User: A proline on one of the target's helices sits among aromatic side chains from this binder. The target is a stress-response A/B barrel domain-containing protein from Bacteroidia.

Target sequence: MIKHIAMFKFKAFDSAEEKEKYHNRLQNAFDGLEEKIPEIKFLQIGFDQLHSDASFDFIVNVDIENMDALPLYANHPEHLKAVSIVKEMVAERKVIDYEF

Starting binder, a 76-residue minibinder: SMSPIEKFKERVKDYSPEFQEYAEKLVDILEMYAEEYKDDPEFAEIFENPEFMEWKFETAWENFKQGRPIYSNIDA

In silico complex, binder last:
């Protein structure tokens, strides 16, 4: 099993309303993604609630079957749709991948 | 004119035999998904996007130079 974790810091939003709309779009894009992509064995997203100086804003936590399945996940059209939404506001991204 | 995936394939040929072998799996996956989703306009547009394919190429080349596995930069 491969654990893939991506964390994102977003650009400034013009308003709290624009931020909420964007968060809803992200939630909708990832909701049920594990049902569309067979290689996903676990999926959880999260929005940061602490807002410290060290905090990022959004996390994707996914388990992929194995190393050979990573490019199948990475390039899957349903994943790429979610990526396009993330890219609208991403300012910084960190990622870790490890076998377990 | 060539599709963005076809341009990607042609560009790979200008690189070392090691990179060509390395990139072959990525090309095969992109072509497989483009064919599977050819009748879905939303997803067909992704594979027809030249900026997306350019980013995929540059990421694959950087990963190769750094000795990283073939998986492209997984954005999310």
């Amino acid at each position: 099993m491969i654990k893939h974790i991506a964390m994102f810091k977003f650009k400034a939003f013009d308003s709290a309303e624009e931020k909420e709309k964007y968060h809803n779009r992200l939630q909708n894009a990832f909701d049920g993604l594990e049902e569309k992509i067979p290689e996903i064995k676990f999926l959880q997203i999260g929005f940061d609630q602490l807002h410290s100086d060290a905090s990022f804003d959004f996390i994707v936590n996914v388990d992929i079957e194995n190393m050979d399945a990573l490019p199948l996940y990475a390039n899957h059209p349903e994943h790429l749709k979610a990526v396009s939404i993330v890219k609208e506001m991403v300012a910084e991204r960190k990622v870790i991948d490890y076998e377990f | 004119s060539m599709s963005p995936i076809e341009k990607f394939k042609e560009r790979v040929k200008d690189y070392s035999p090691e990179f060509q072998e390395y990139a072959e799996k990525l090309v095969d996956i992109l072509e497989m998904y483009a064919e599977e989703y050819k009748d879905d306009p939303e997803f067909a547009e992704i594979f027809e996007n030249p900026e997306f394919m350019e980013w995929k190429f540059e990421t694959a080349w950087e990963n190769f130079k750094q000795g990283r596995p073939i998986y492209s930069n997984i954005d999310a």

How do they meet?

Model: That proline is the target's P77, surrounded by the binder's Y33, Y37, F43 and F47. The binder's second, third and fourth helices cover this helical face, while its C-terminal loop reaches the target's strands at H4 and R93. All structures and outcomes here are computed, with each swap's effect inferred from a model's assessment of the interface rather than measured.

User: What does K25->I do to the starting binder?

Model: Predicted binding is unchanged. Lysine in the second helix forms a salt bridge with the target's D68, whereas isoleucine finds no lasting partner. The bridge appears dispensable, and the starting design remains the current lead.

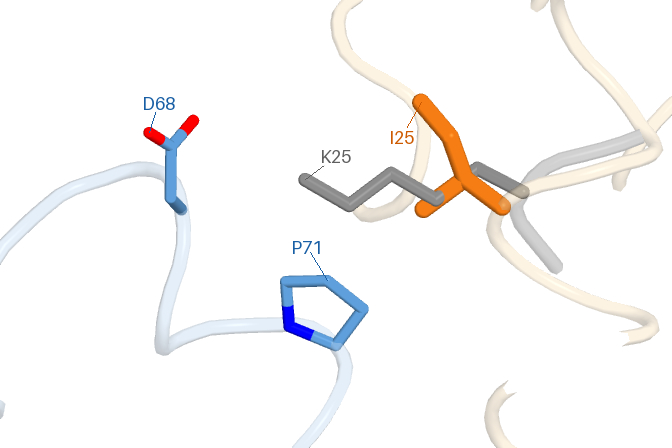
K25->I near the target's D68 and P71, with the old side chain gray, the new one orange and target residues blue. In every panel, a dashed line is a polar contact in that particular model; a bond that most other predictions lack is treated as absent in the text.

User: And E42->D/F43->N, in the third helix?

Model: The modelled interaction gets stronger, making this mutant the current lead. Aspartate keeps glutamate's salt bridge to the target's K81. Phenylalanine lies against the target's P77, E78 and K81; asparagine still touches P77 and E78 but also hydrogen bonds to E78 and K81. A polar amide plausibly suits these charged neighbors, though neither swap can be credited alone.

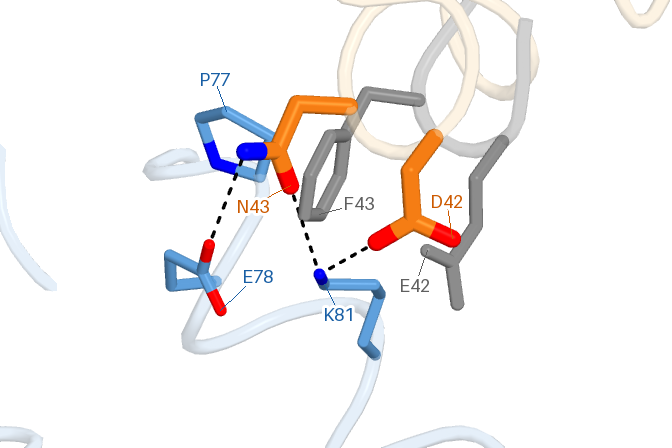
E42->D/F43->N beside the target's P77, E78 and K81.

User: What about K56->D/D75->P?

Model: Predicted affinity holds level, so neither swap is kept. In the fourth helix, lysine's hydrogen bond to the target's N75 gives way to a glancing contact. In the loop, proline stays against the target's V83 but loses aspartate's salt bridge to K87. Added packing by the binder's I46 and F52 may offset these losses.

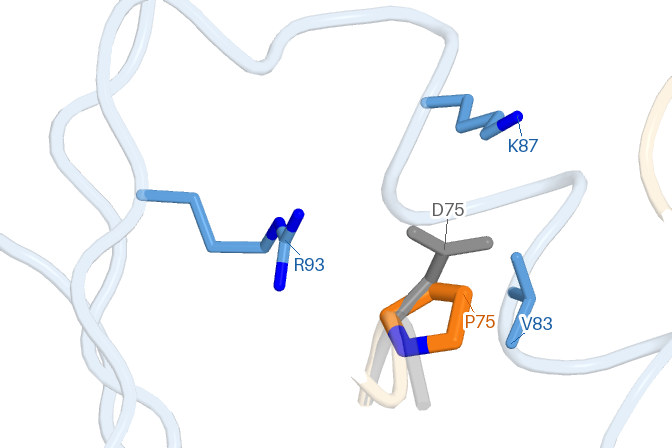
D75->P with the target's V83, K87 and R93.

User: How does D42->T fare?

Model: It leaves predicted binding about the same, and D42 stays. Uncharged threonine only brushes the target's K81, where aspartate makes a salt bridge, so this ion pair seems to contribute little.

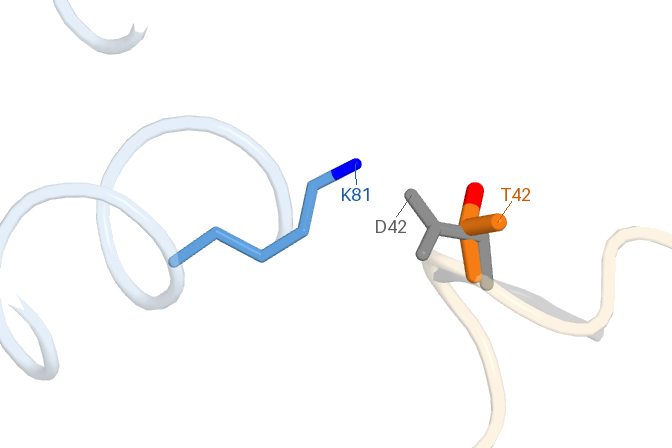
D42->T next to the target's K81.

User: What happens with D75->Y?

Model: Predicted affinity rises, and Y75 joins the current lead. Aspartate touches the target's V83 and pairs with K87. Tyrosine gives up the charge but lies against F8, V83, K87 and R93, with its backbone hydrogen bonding to R93. The likely benefit is that a ring covers both nonpolar residues and the long carbon stems of lysine and arginine. The binder's I46 and F52 also extend their packing.

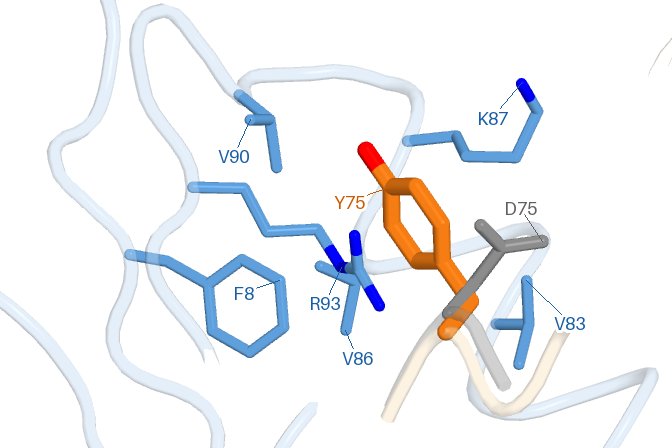
D75->Y among the target's F8, V83, V86, K87, V90 and R93.

User: And F52->D, in the fourth helix?

Model: Predicted binding is reduced, so F52 stays. Phenylalanine covers the target's L80, V83 and S84. Aspartate exchanges that for a salt bridge to K87, and the binder's W55 loses its hold on V83 and K87. An ion pair apparently cannot replace nonpolar cover here.

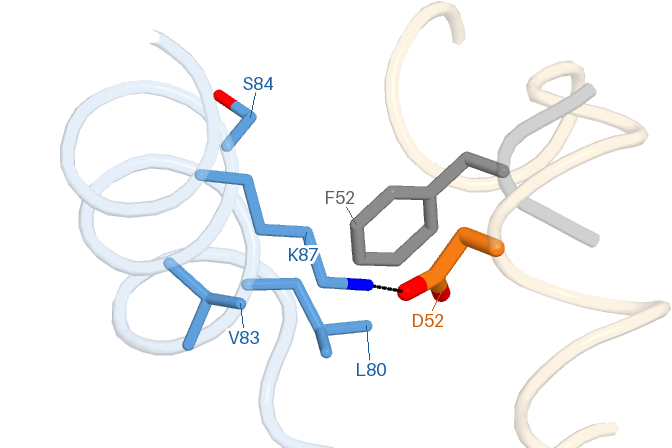
F52->D near the target's L80, V83, S84 and K87.

User: What comes of N43->E/K56->Q?

Model: The modelled interaction gets weaker, and the mutant is set aside. Glutamine preserves lysine's hydrogen bond to the target's N75. Glutamate replaces asparagine's hydrogen bonds with a salt bridge to the target's K81, but brings negative charge close to E78. Repulsion is a plausible cause, although the swaps come together and the binder's F52 and W55 also lose packing.

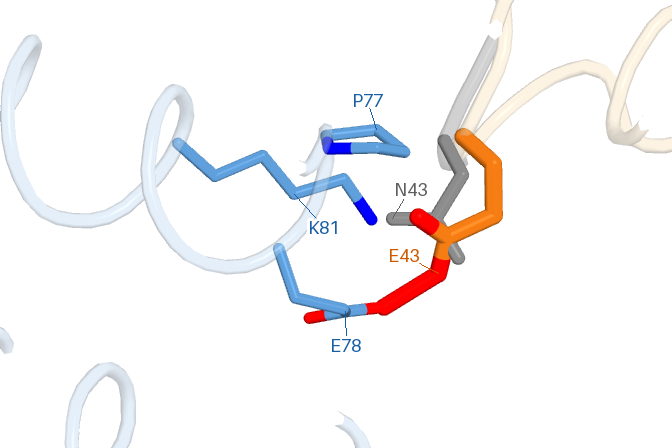
N43->E beside the target's P77, E78 and K81.

User: How about Y37->E/K56->G?

Model: Predicted affinity falls, and the current lead stands. Tyrosine in the second helix rests on the target's H76 and P77 and hydrogen bonds to H76; glutamate keeps only P77. Glycine loses the bond to the target's N75 and may also loosen its own helix. Either swap could be responsible.

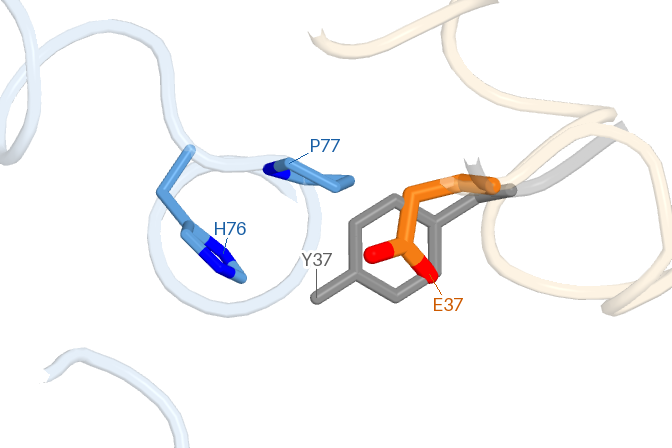
Y37->E by the target's H76 and P77.

User: What does I46->Y/F52->L give?

Model: A weaker modelled interaction, so both are dropped. Isoleucine in the third helix touches the target's P77 and L80, while the bulkier tyrosine shifts to L80 and K81. Leucine retains none of phenylalanine's steady contacts with L80, V83 and S84. Both newcomers can pack against nonpolar surfaces, which suggests that shape matters too.

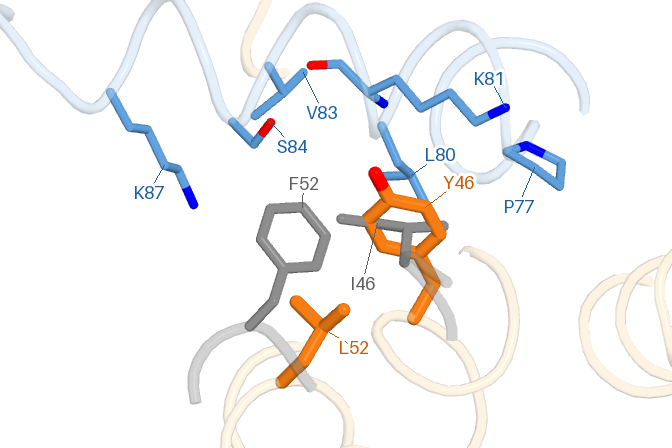
I46->Y/F52->L along the target's P77, L80, K81, V83, S84 and K87.

User: And N43->A/Y75->M?

Model: Predicted binding is essentially unchanged, and the current lead stays. Alanine gives up the hydrogen bonds to the target's E78 and K81, though the binder's D40 now pairs with K81. Methionine leaves the target's F8 and K87 but touches V83, V90 and R93, keeping the backbone bond to R93. Neither the amide nor the ring looks indispensable in this combination.

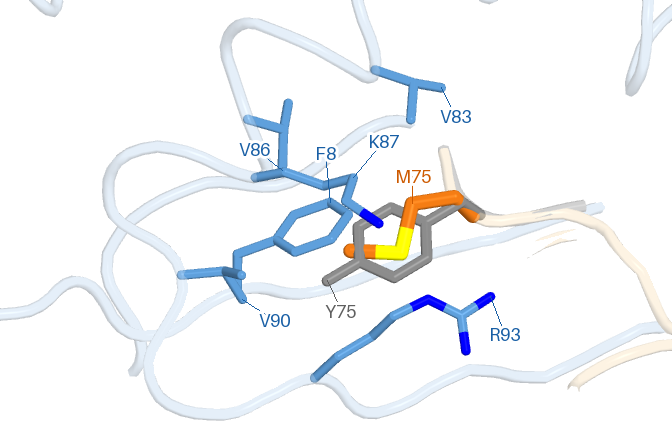
Y75->M among the target's F8, V83, V86, K87, V90 and R93.

User: What about K25->E/Y75->F?

Model: Predicted affinity hardly moves, so neither is carried forward. Lysine and glutamate alike only graze the target's P71. Phenylalanine keeps tyrosine's packing and adds the target's V86 and V90, while the backbone bond to R93 disappears and the binder's N73 bonds to R93 instead. Tyrosine's hydroxyl seems unnecessary.

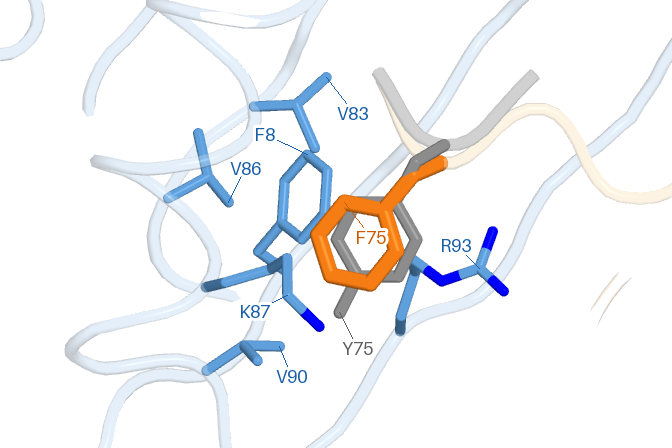
Y75->F with the target's F8, V83, V86, K87, V90 and R93.

User: How does I46->T/Y75->M turn out?

Model: Predicted binding is sharply reduced, and the mutant is discarded. Small, polar threonine leaves the target's P77 and scarcely reaches L80, and the binder's N43 and F47 lose contacts too. Methionine touches the target's V83, K87 and R93, without tyrosine's F8 contact or backbone bond. Since M75 is tolerated alongside A43, suspicion falls on losing I46, though that swap is not isolated.

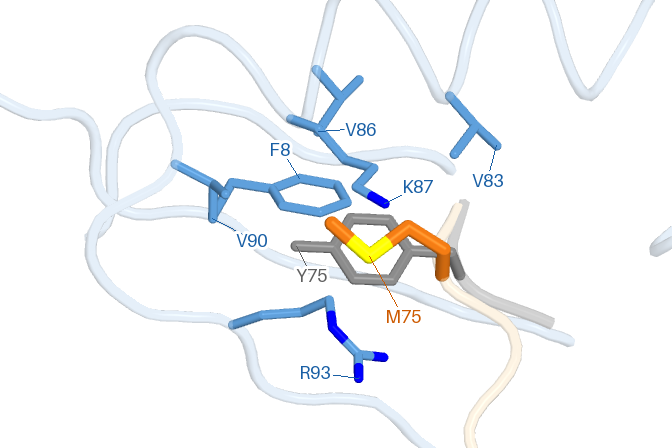
Y75->M near the target's F8, V83, V86, K87, V90 and R93.

User: And Y37->L/F47->Y?

Model: The modelled interaction weakens, leaving the current lead in place. Leucine keeps the target's P77 but loses tyrosine's packing and hydrogen bond at H76. In the third helix, Y47 retains phenylalanine's contact with the target's L80 and bonds to the backbone of N75, but leaves P77. The binder's N43 and I46 also leave P77, so uncovering the proline may outweigh the new bond.

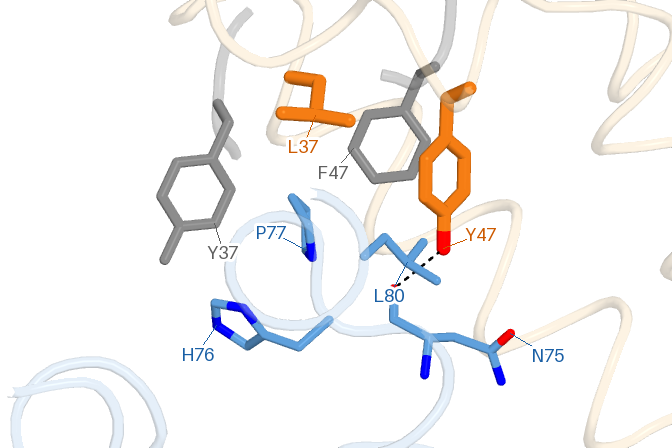
Y37->L/F47->Y around the target's N75, H76, P77 and L80.

User: What does Y33->K/F47->V do?

Model: Predicted affinity falls steeply, and neither swap is kept. Tyrosine in the second helix spans the target's L72, N75, H76 and P77 and hydrogen bonds to the L72 backbone. Lysine keeps only the packing on L72 and N75. Valine touches P77 but, unlike phenylalanine, misses L80. Removing both rings probably hollows out the center of the interface.

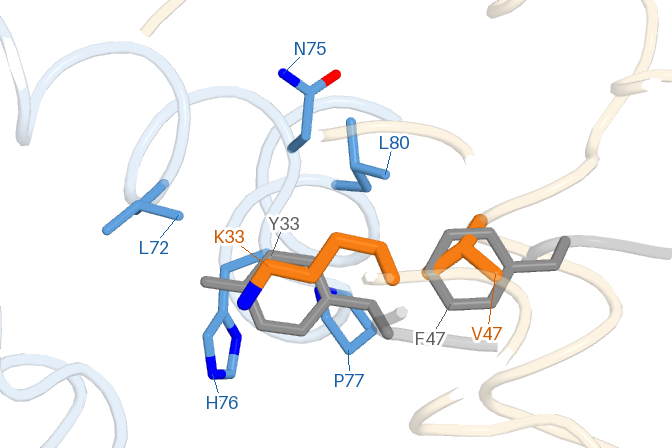
Y33->K/F47->V facing the target's L72, N75, H76, P77 and L80.

User: What about Y37->S/K56->T?

Model: Here predicted binding is reduced, so the current lead holds. Serine loses tyrosine's grip on the target's H76 and only skims P77, while threonine is too short to keep lysine's bond to N75. Every replacement of Y37 so far loses H76 and weakens the prediction, which implicates that contact, although each has a companion swap.

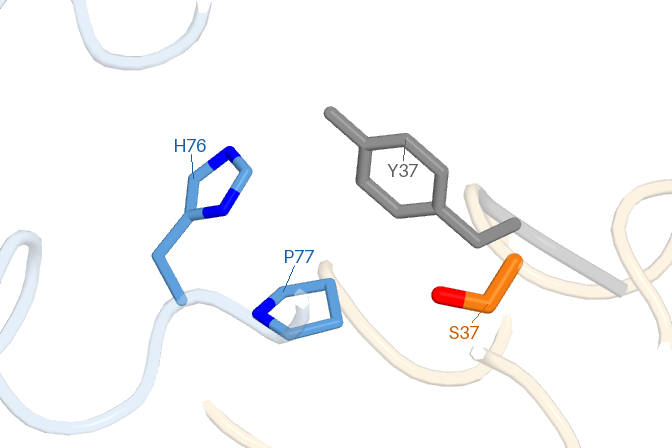
Y37->S beside the target's H76 and P77.

User: How does F47->L/F52->M fare?

Model: The modelled interaction gets stronger, and this mutant becomes the current lead. Leucine keeps phenylalanine's contact with the target's P77 but releases L80; methionine keeps L80 but releases V83 and S84. The binder's I46 gains the target's K81, and its N73 bonds to R93 as Y75's backbone bond is lost. These contacts do not clearly explain the gain. More flexible side chains may let the helices settle better.

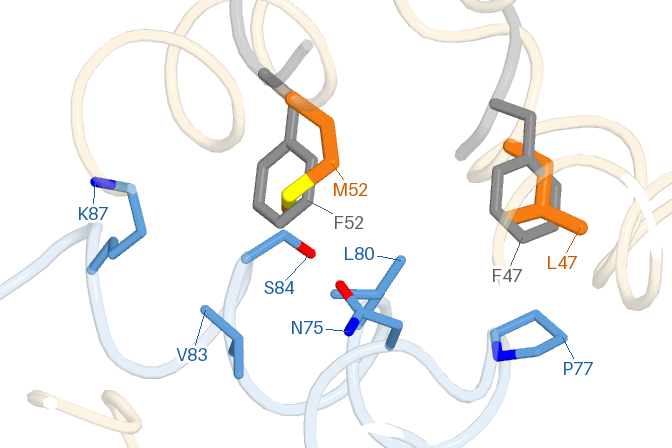
F47->L/F52->M with the target's N75, P77, L80, V83, S84 and K87.

User: And I29->M/N43->G?

Model: Predicted affinity falls a long way, so both are dropped. Methionine in the second helix keeps isoleucine's contacts with the target's P71 and L72 and adds N75, which the binder's L30 loses. Glycine forfeits the hydrogen bonds to the target's E78 and K81. Alanine loses those too without a net penalty, so helix destabilization by glycine, or displacement of L30 by methionine, may matter more.

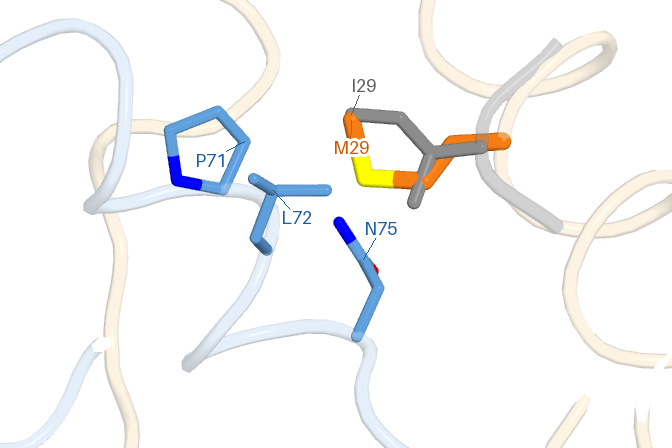
I29->M against the target's P71, L72 and N75.

User: Which design is best overall?

Model: The one carrying E42->D/F43->N/F47->L/F52->M/D75->Y. Its predicted binding is greatly improved over the start, and its interface is modelled with confidence.

Final sequence: SMSPIEKFKERVKDYSPEFQEYAEKLVDILEMYAEEYKDDPDNAEILENPEMMEWKFETAWENFKQGRPIYSNIYA

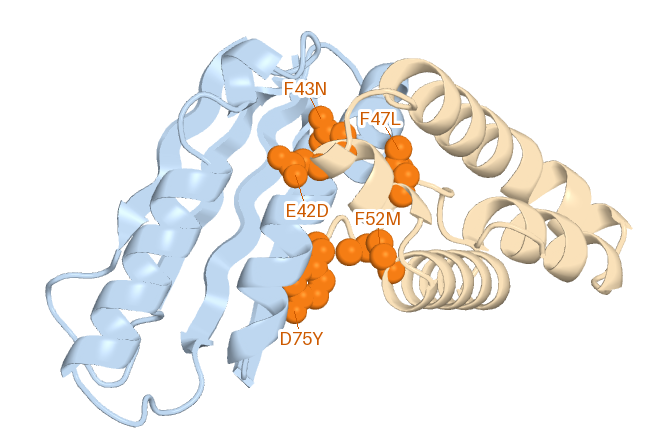
The whole final complex, with the target pale blue, the binder pale orange and side chains that differ from the start as orange spheres.

User: What does this target want from a binder?

Model: The predictions favor close nonpolar cover of the target's P77 and L80. On the binder, that means tyrosines at 33 and 37, which also hydrogen bond to the target's L72 backbone and H76, with isoleucine at 46 and leucine at 47 paired with methionine at 52. Much of this evidence comes from paired swaps. Binder position 75 favors a large uncharged side chain, such as tyrosine or phenylalanine, over the target's F8, V83, K87 and R93. At binder position 43, a neutral residue such as asparagine suits the target's E78 and K81.

The binder's I29, L30, W55, Y71 and I74 add packing and K56 bonds to the target's N75, but their individual worth is unresolved. Salt bridges from binder positions 25 and 42 appear optional. The predictions argue against aspartate at 52 and, less directly, against glutamate at 43, glycine in the contacting helices, and small or charged replacements for the binder's Y33, Y37 and I46.